Minibinder substitutions against a TonB-like protein from Stakelama

The target was a TonB-like protein from Stakelama, with this sequence: MKTLFAMLAAMLGQQSGMLGLTLPIDWDSMTPLPYQRQPVVTAQMSRFVAKEMAFSKCPMPPQQNGRHIVALDIAVLLSDDGSVRATIPRAINCSAVEQYGAGLVSTFARNNLDPQTGDPSGWYRATVTFEWK

The starting minibinder had this sequence: MKTFVEIFAEKKKGDPAEFALKLIQFLEKLGIDDYQLFVAPRNNVSLTESETPPDAAGGFLNLFAKMTPEEARKVIEFLEKNGFTVRFRTLQ

The predicted pose of the binder on its target:
């Protein structure tokens, strides 16, 4: 019984190949981008986002414990050699930050993906969290 | 003969993620596999000093790909049929 369910779950997972991303995107169900080394969002990166959101008058989530926190999801398409082929930022109503985050993820992923066995191609989620006071 | 082509496409309305996925599907159907695609929504929210709708804001696509002139024509026609305003250049 359990073996049958495990095989069905694996088959459903394989439906998310190169073109397996469906609309609307289910961000929470996406496989996390498998970084070899976890990237660091520096204070300078967060400061740039803070400045850009203020300048562009982007909607701000409420402060949490006296801090601003902006989490940005990026859908990342990997080719079969593990290179980044496409990035689609989740809309947070702040295009400049969405573009910045997509560029950061591309940089973070470069030569930094876990060399898992099998074909790395497919869609992944990368989340970049900016935080400032 | 394939050359690098840069395609900029902008649309005033619609979900950029939807059109990015449709474009990727079309590229795969044509056998174009050496590409990079950047997608961005329009910054309609920077206009939200007023009551801007929260979704369907449109956006732009920036595609870099190795394509023959015939493949580039098909991609541009596809984008135009889907309501994009398209600019392109060949990179040498």
């Amino acid at each position: 019984m359990k073996t049958l369910f495990a095989m069905l779950a694996a088959m459903l997972g394989q439906q998310s190949g190169m073109l397996g991303l469906t609309l609307p995107i289910d961000w929470d169900s996406m496989t996390p981008l498998p970084y070899q080394r976890q990237p660091v969002v520096t204070a300078q990166m967060s400061r740039f986002v803070a400045k850009e959101m203020a300048f562009s008058k982007c909607p701000m989530p409420p402060q949490q414990n006296g801090r601003h926190i902006v989490a940005l999801d990026i859908a990342v398409l990997l080719s079969d050699d593990g290179s980044v082929r496409a990035t689609i930022p989740r809309a947070i109503n702040c295009s400049a930050v969405e573009q910045y985050g997509a560029g950061l993820v591309s940089t973070f992923a470069r030569n930094n993906l876990d060399p898992q066995t099998g074909d790395p191609s497919g869609w992944y989620r990368a989340t970049v969290t900016f935080e400032w006071k | 003969m394939k050359t690098f082509v840069e395609i900029f496409a902008e649309k005033k309305k619609g979900d950029p993620a939807e059109f990015a996925l449709k474009l990727i599907q079309f590229l795969e159907k044509l056998g174009i596999d050496d590409y990079q695609l950047f997608v961005a929504p329009r910054n309609n929210v920077s206009l939200t000093e007023s009551e801007t709708p929260p979704d369907a804001a449109g956006g732009f696509l920036n595609l870099f790909a190795k394509m023959t002139p015939e493949e580039a024509r098909k991609v541009i026609e596809f984008l135009e049929k889907n309501g994009f305003t398209v600019r392109f250049r060949t990179l040498q």

All structures and binding effects described here were predicted by computation, not measured.

In round 1, the E28K/Q36E mutant was predicted to bind the target far more avidly than the starting design. On the binder's first helix, K28 gave up the salt bridge that E28 had made with target R85. On its second strand, Q36 had only grazed target V84 and R85, whereas E36 hydrogen-bonded to target S106. The pose shifted, and binder Y35 gained a backbone hydrogen bond to R85. Better seating of this strand may have outweighed the lost salt bridge. Both substitutions entered the running best.

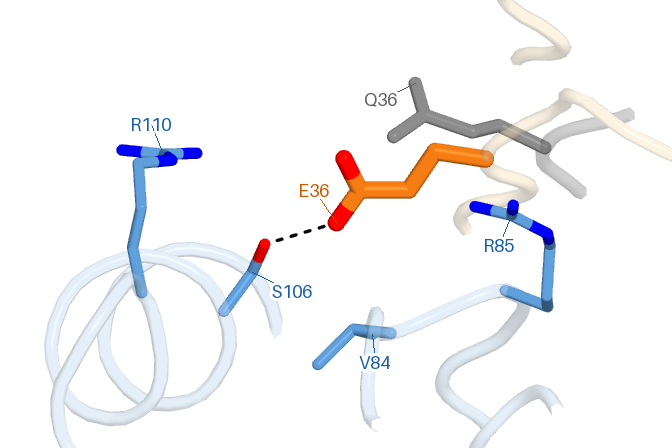
Q36E beside target V84, R85, S106 and R110, with the old side chain gray, the new one orange and target residues blue. In every panel, a dashed line is a polar contact in that particular model; only those that persist from model to model count as bonds in the text.

In round 2, predicted binding under L21F and Y35F was severely impaired, and the pair was dropped. Binder L21, on the first helix, had sat against target M18, L21, L23 and W123, while binder Y35, on the second strand, had lain against R85. The variant could not be placed with confidence. A rigid ring may have fitted the leucine's hydrophobic patch poorly, or the tyrosine hydroxyl may have mattered.

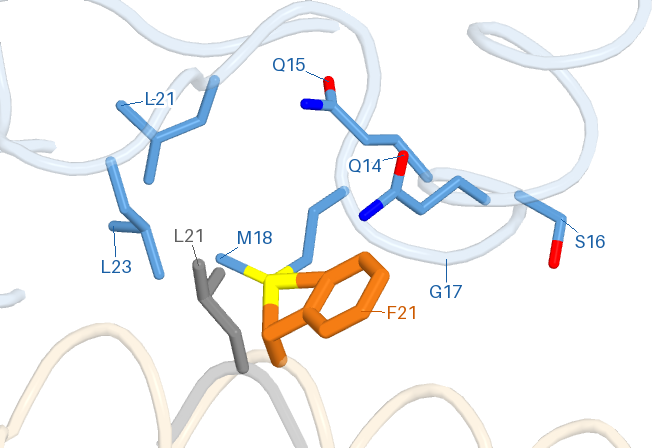
L21F near target M18, L21 and L23.

With L21W and Y35E in round 3, modelled binding weakened sharply, and neither was kept. Again no reliable pose emerged. Tryptophan asked the same hydrophobic patch to hold a much larger ring, and glutamate removed the aromatic face that had rested on target R85. A charge complementary to the arginine did not rescue the pair.

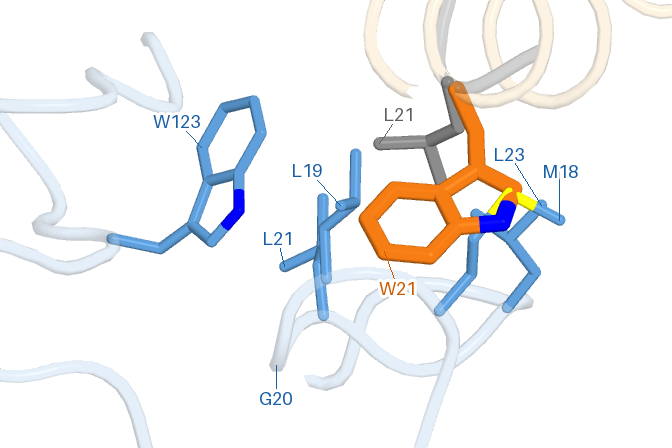
L21W laid onto the earlier pose, near target M18, L19, L21, L23 and W123.

Round 4 engineered N44E, L61R and A65S into the binder, making it a far looser predicted partner, and all were discarded. Binder loop residue N44 had touched target N93, while L61 and A65, on the third strand, had no stable contact with the target. The model gave no dependable complex. Polar replacements on that strand could have disturbed the binder's own fold, but the contacts did not settle the cause.

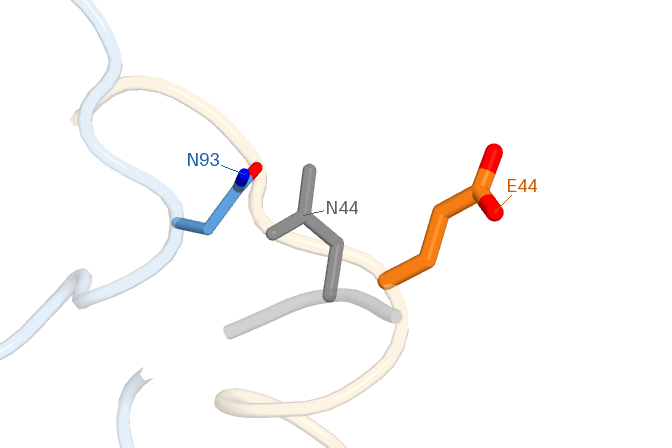
N44E laid onto the earlier pose, beside target N93.

In round 5, the A9E/D33K mutant was expected to bind far less avidly than the running best and was set aside. Binder position 9, on the first strand, stayed clear of the target, and loop position 33 kept its backbone hydrogen bond to target R85. The pose nevertheless moved, and binder E36 and L37 lost their contacts with target S106 and A86. Contacts at the substituted positions did not explain the decline.

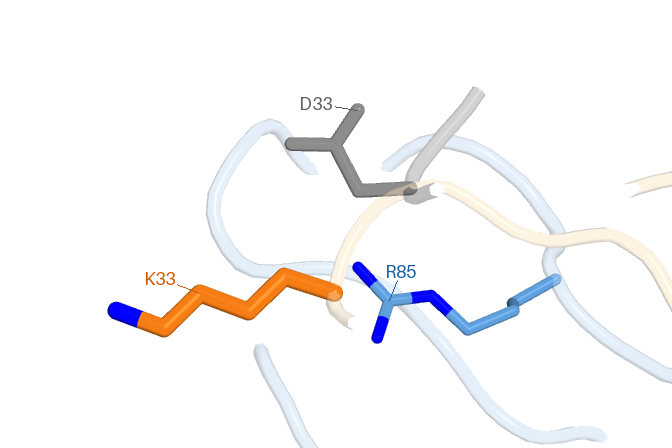
D33K beside target R85.

In round 6, computed binding under Y35R, E36D and F38W was heavily impaired, leaving the running best unchanged. All lay on the binder's second strand, and the variant's placement was uncertain. Arginine put a positive charge where tyrosine had rested on target R85, aspartate shortened the side chain that had reached target S106, and tryptophan enlarged one that had only brushed target T87. Any of these could have unseated the strand.

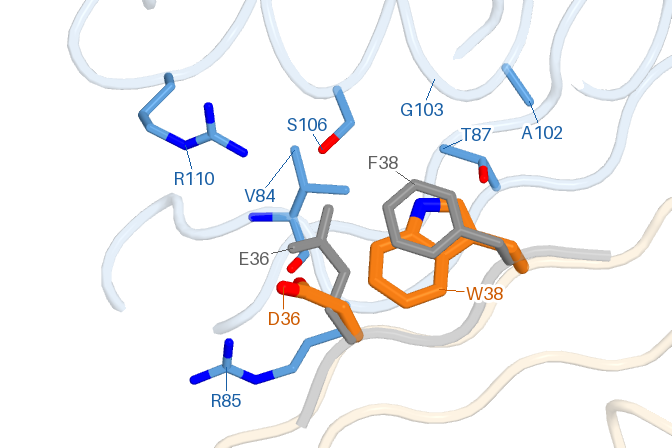
F38W and E36D laid onto the earlier pose, near target R85, T87, A102 and S106.

With I24V and Q25E in round 7, predicted binding fell steeply, and both were rejected. On the binder's first helix, I24 had touched target L19, L77 and W123, but the shorter valine reached only L77. E25 lost the glutamine's faint contact with target M18 and L19, and binder E36 lost its bond to S106. Thinner hydrophobic packing and a new charge beside nonpolar residues were both plausible causes.

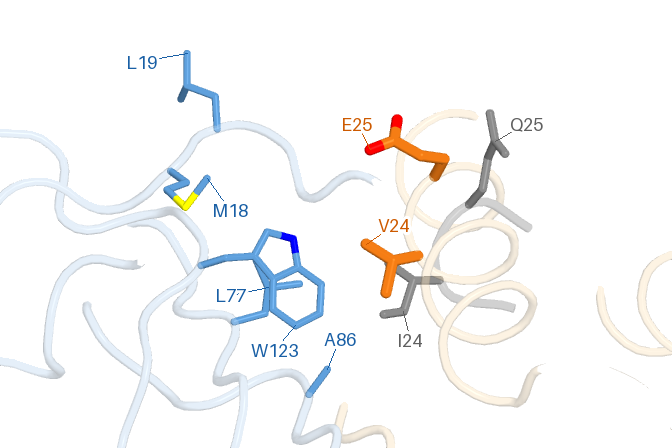
I24V and Q25E near target M18, L19, L77 and W123.

Round 8 introduced Y35K and E36S, which made the binder a much looser partner in the prediction and were not retained. No trustworthy pose was found. Lysine replaced the ring against target R85 with a like charge, and serine was probably too short to reproduce the glutamate's hydrogen bond to target S106.

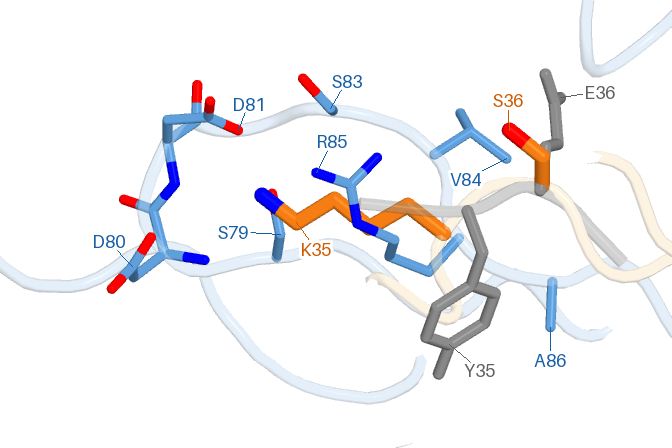
Y35K and E36S laid onto the earlier pose, near target V84, R85 and A86.

In round 9, the A17L/F60Y mutant was predicted to bind much less avidly than the running best and was dropped. On the binder's first helix, leucine pressed against target L23, I25 and I88, which alanine had only skimmed. On the third strand, Y60 added a hydrogen bond to target Q99. However, binder L21 lost contact with target L21, and binder A40 with Q99. The larger side chains may have gained local contacts at the expense of the overall fit.

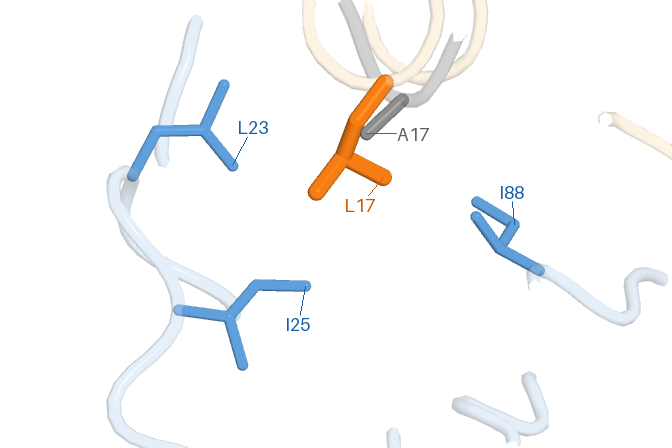
A17L near target L23, I25 and I88.

In round 10, modelled binding under K28E and D34E was impaired, so the running best stood. Restoring glutamate at binder position 28 did not restore its salt bridge, and it merely grazed target L19. Binder loop residue D34 had formed its own salt bridge with target R85, which the longer E34 failed to keep, and Y35 lost its backbone bond to R85. The placement of the acid appeared to matter more than net charge.

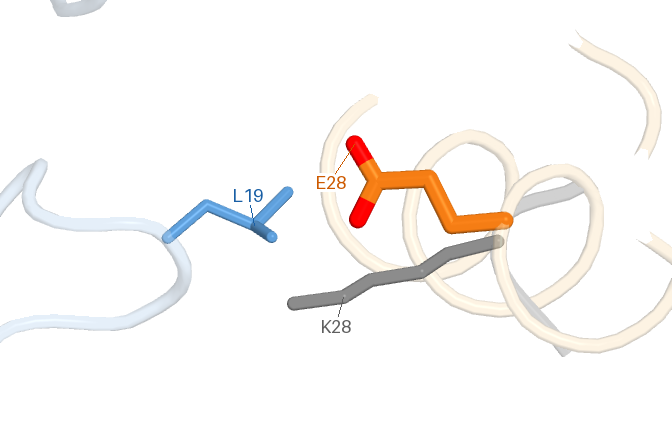
K28E beside target L19.

With D33K and V39A in round 11, predicted binding improved greatly, and both joined the running best. Binder K33 kept the backbone bond to target R85. On the second strand, A39 kept the backbone pairing with target T87 but shed the valine's contact with I88. Binder A17 now met I88, and binder L21 and Q25 met target L19 and M18. The smaller residue may have let the helix settle closer. D33K had also appeared in round 5, which pointed toward V39A, although neither was tested alone.

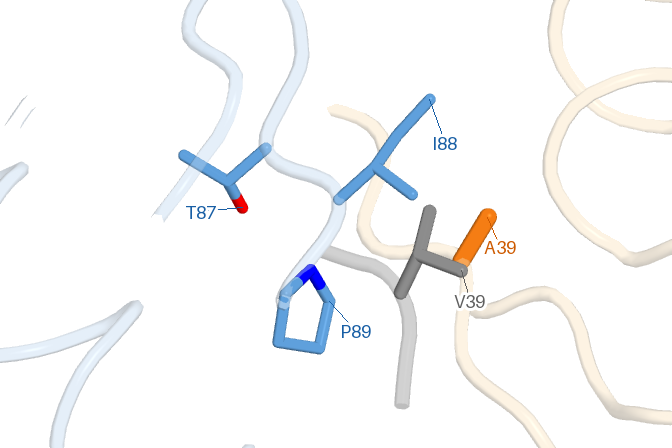
V39A near target T87, I88 and P89.

Round 12 put L21A, Y35Q and L37D into the binder, giving a far looser predicted partner that was discarded. Its pose could not be assigned reliably. Alanine removed most of the side chain that had filled the patch around target L23 and W123, and glutamine removed the ring against R85. Binder L37 had paired its backbone with target R85 and T87 and rested on A86, a setting probably ill suited to aspartate, which is charged and a poor strand former.

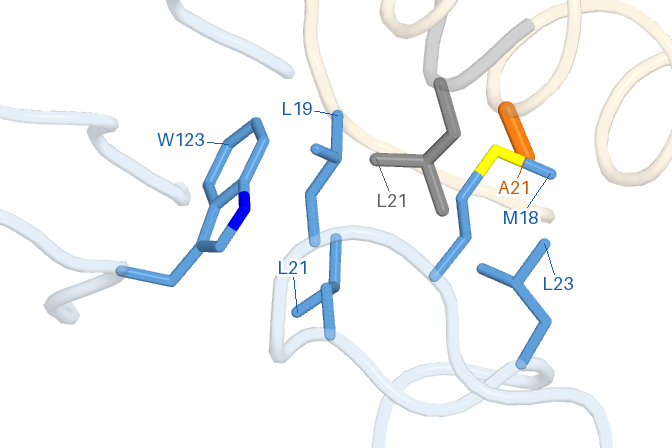
L21A laid onto the earlier pose, near target M18, L19, L21, L23 and W123.

In round 13, the A17Q/A39V mutant was expected to bind far less avidly than the running best and was not kept. It had no convincing pose. Glutamine brought a longer, polar side chain to where binder A17 had touched target I88, and valine restored bulk at the pairing with target T87. Crowding near I88 was one possible explanation.

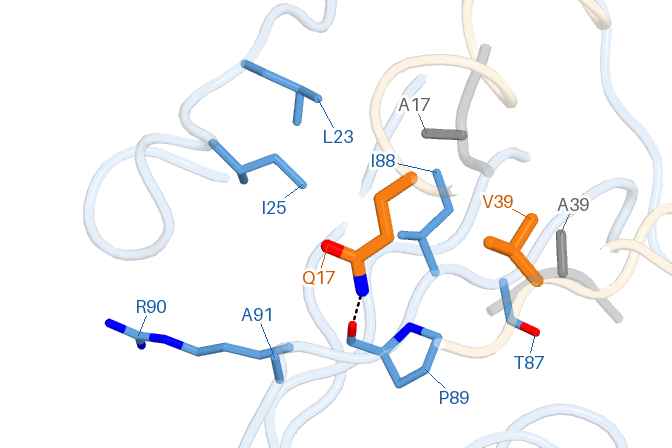
A17Q and A39V near target L23, I25, T87 and I88.

In round 14, computed binding under K22M, P41H and F60Q was improved, and all entered the running best. Binder P41, on the second strand, had rested on target A91. Histidine kept that contact, hydrogen-bonded to target E98 and added backbone bonds to S95 and E98. Unlike proline, it had both a backbone NH and a polar ring to offer. Binder Q60 replaced the phenylalanine's packing on target Q99 with a hydrogen bond, while M22, on the first helix, only brushed target M18, as lysine had. The new polar bonds were the likeliest source of the gain.

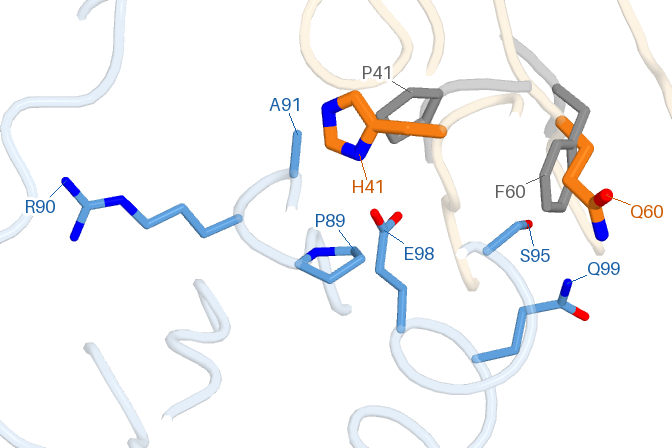
P41H and F60Q near target A91, S95, E98 and Q99.

With P16T and A57D in round 15, predicted binding held about steady, and the running best was retained. Neither position 16, on the binder's first helix, nor loop position 57 made lasting contact with the target before or after, which probably explained the tolerance.

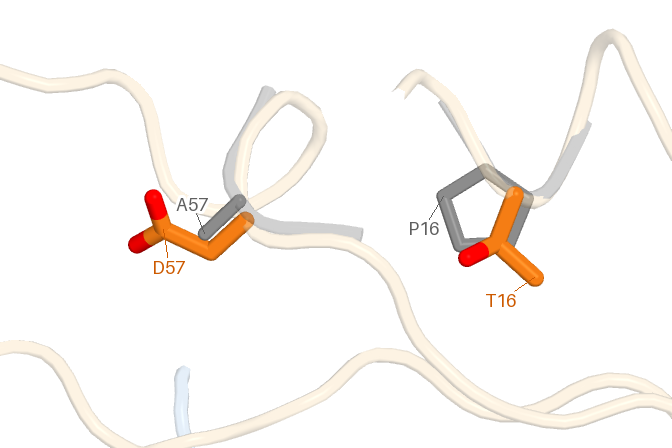
P16T and A57D, with no target residue close enough to be drawn.

Round 16 introduced Q25E and H41P, which left the binder a looser partner in the model and were rejected. Binder E25 again lost the light contact with target M18 and L19. P41 kept a backbone bond to target S95 and still touched E98, but lost the hydrogen bonds to E98, and binder N43 let go of target C94. This was consistent with a useful role for histidine, although Q25E could have contributed.

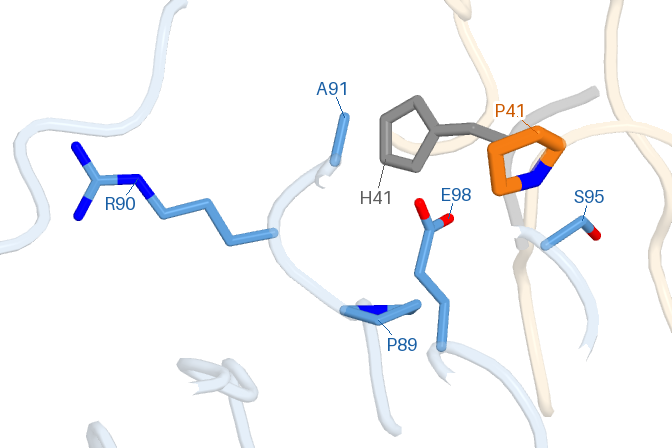
H41P near target A91, S95 and E98.

In round 17, the P16T/A39V/H41P mutant was predicted to bind far less avidly than the running best and was dropped. Binder T16 stayed away from the target. V39 kept its contacts with target T87 and I88 and added a backbone bond to Q99, but P41 touched only P89, losing A91, S95 and E98. Binder F38 also left target A102 and S106. Since P16T had been tolerated in round 15, the two strand reversions were the likelier cause.

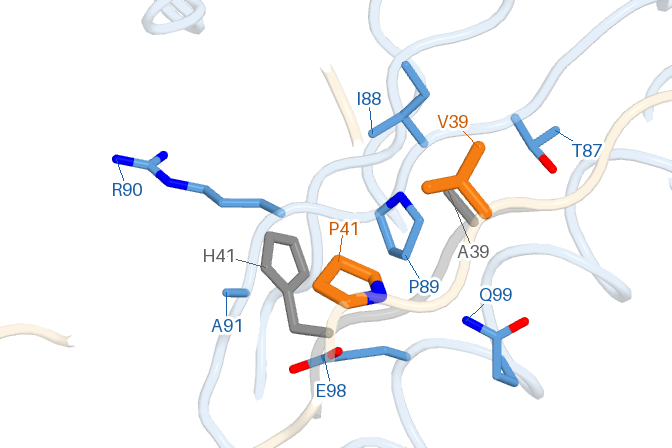
H41P and A39V near target T87, I88, P89 and E98.

The best design overall came from round 14 and carried K22M, E28K, D33K, Q36E, V39A, P41H and F60Q. It had a confidently modelled interface and was predicted to bind far better than the starting design. Its sequence was: MKTFVEIFAEKKKGDPAEFALMLIQFLKKLGIKDYELFAAHRNNVSLTESETPPDAAGGQLNLFAKMTPEEARKVIEFLEKNGFTVRFRTLQ

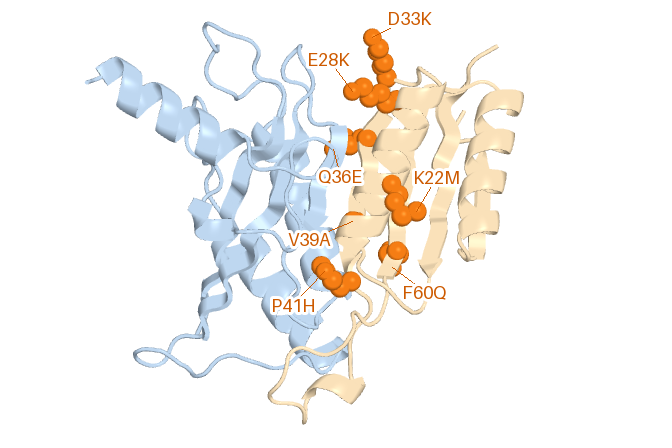
The final complex, with the target pale blue, the binder pale orange and side chains that differ from the start as orange spheres.

For this target, the predictions favored a binder strand paired with target R85 and T87 through the backbones of L37 and A39. Along that strand they favored tyrosine at 35 against target R85, glutamate at 36 reaching S106, leucine at 37 on A86, phenylalanine at 38 on A102 and S106, a small residue at 39, and histidine at 41 bonding to E98. Nearby, they favored glutamine at binder position 60 for target Q99 and aspartate at 34 by R85. On the binder's first helix, they favored alanine at 17 and medium-sized aliphatic residues, L21 and I24, against the hydrophobic patch of target L19, L23, L77 and W123.

The predictions disfavored variants that replaced binder Y35, resized L21, shortened I24 or E36, enlarged A17, put glutamate at 25, or restored valine at 39 or proline at 41. Every substitution was tested alongside others, so these preferences for individual positions remained inferences.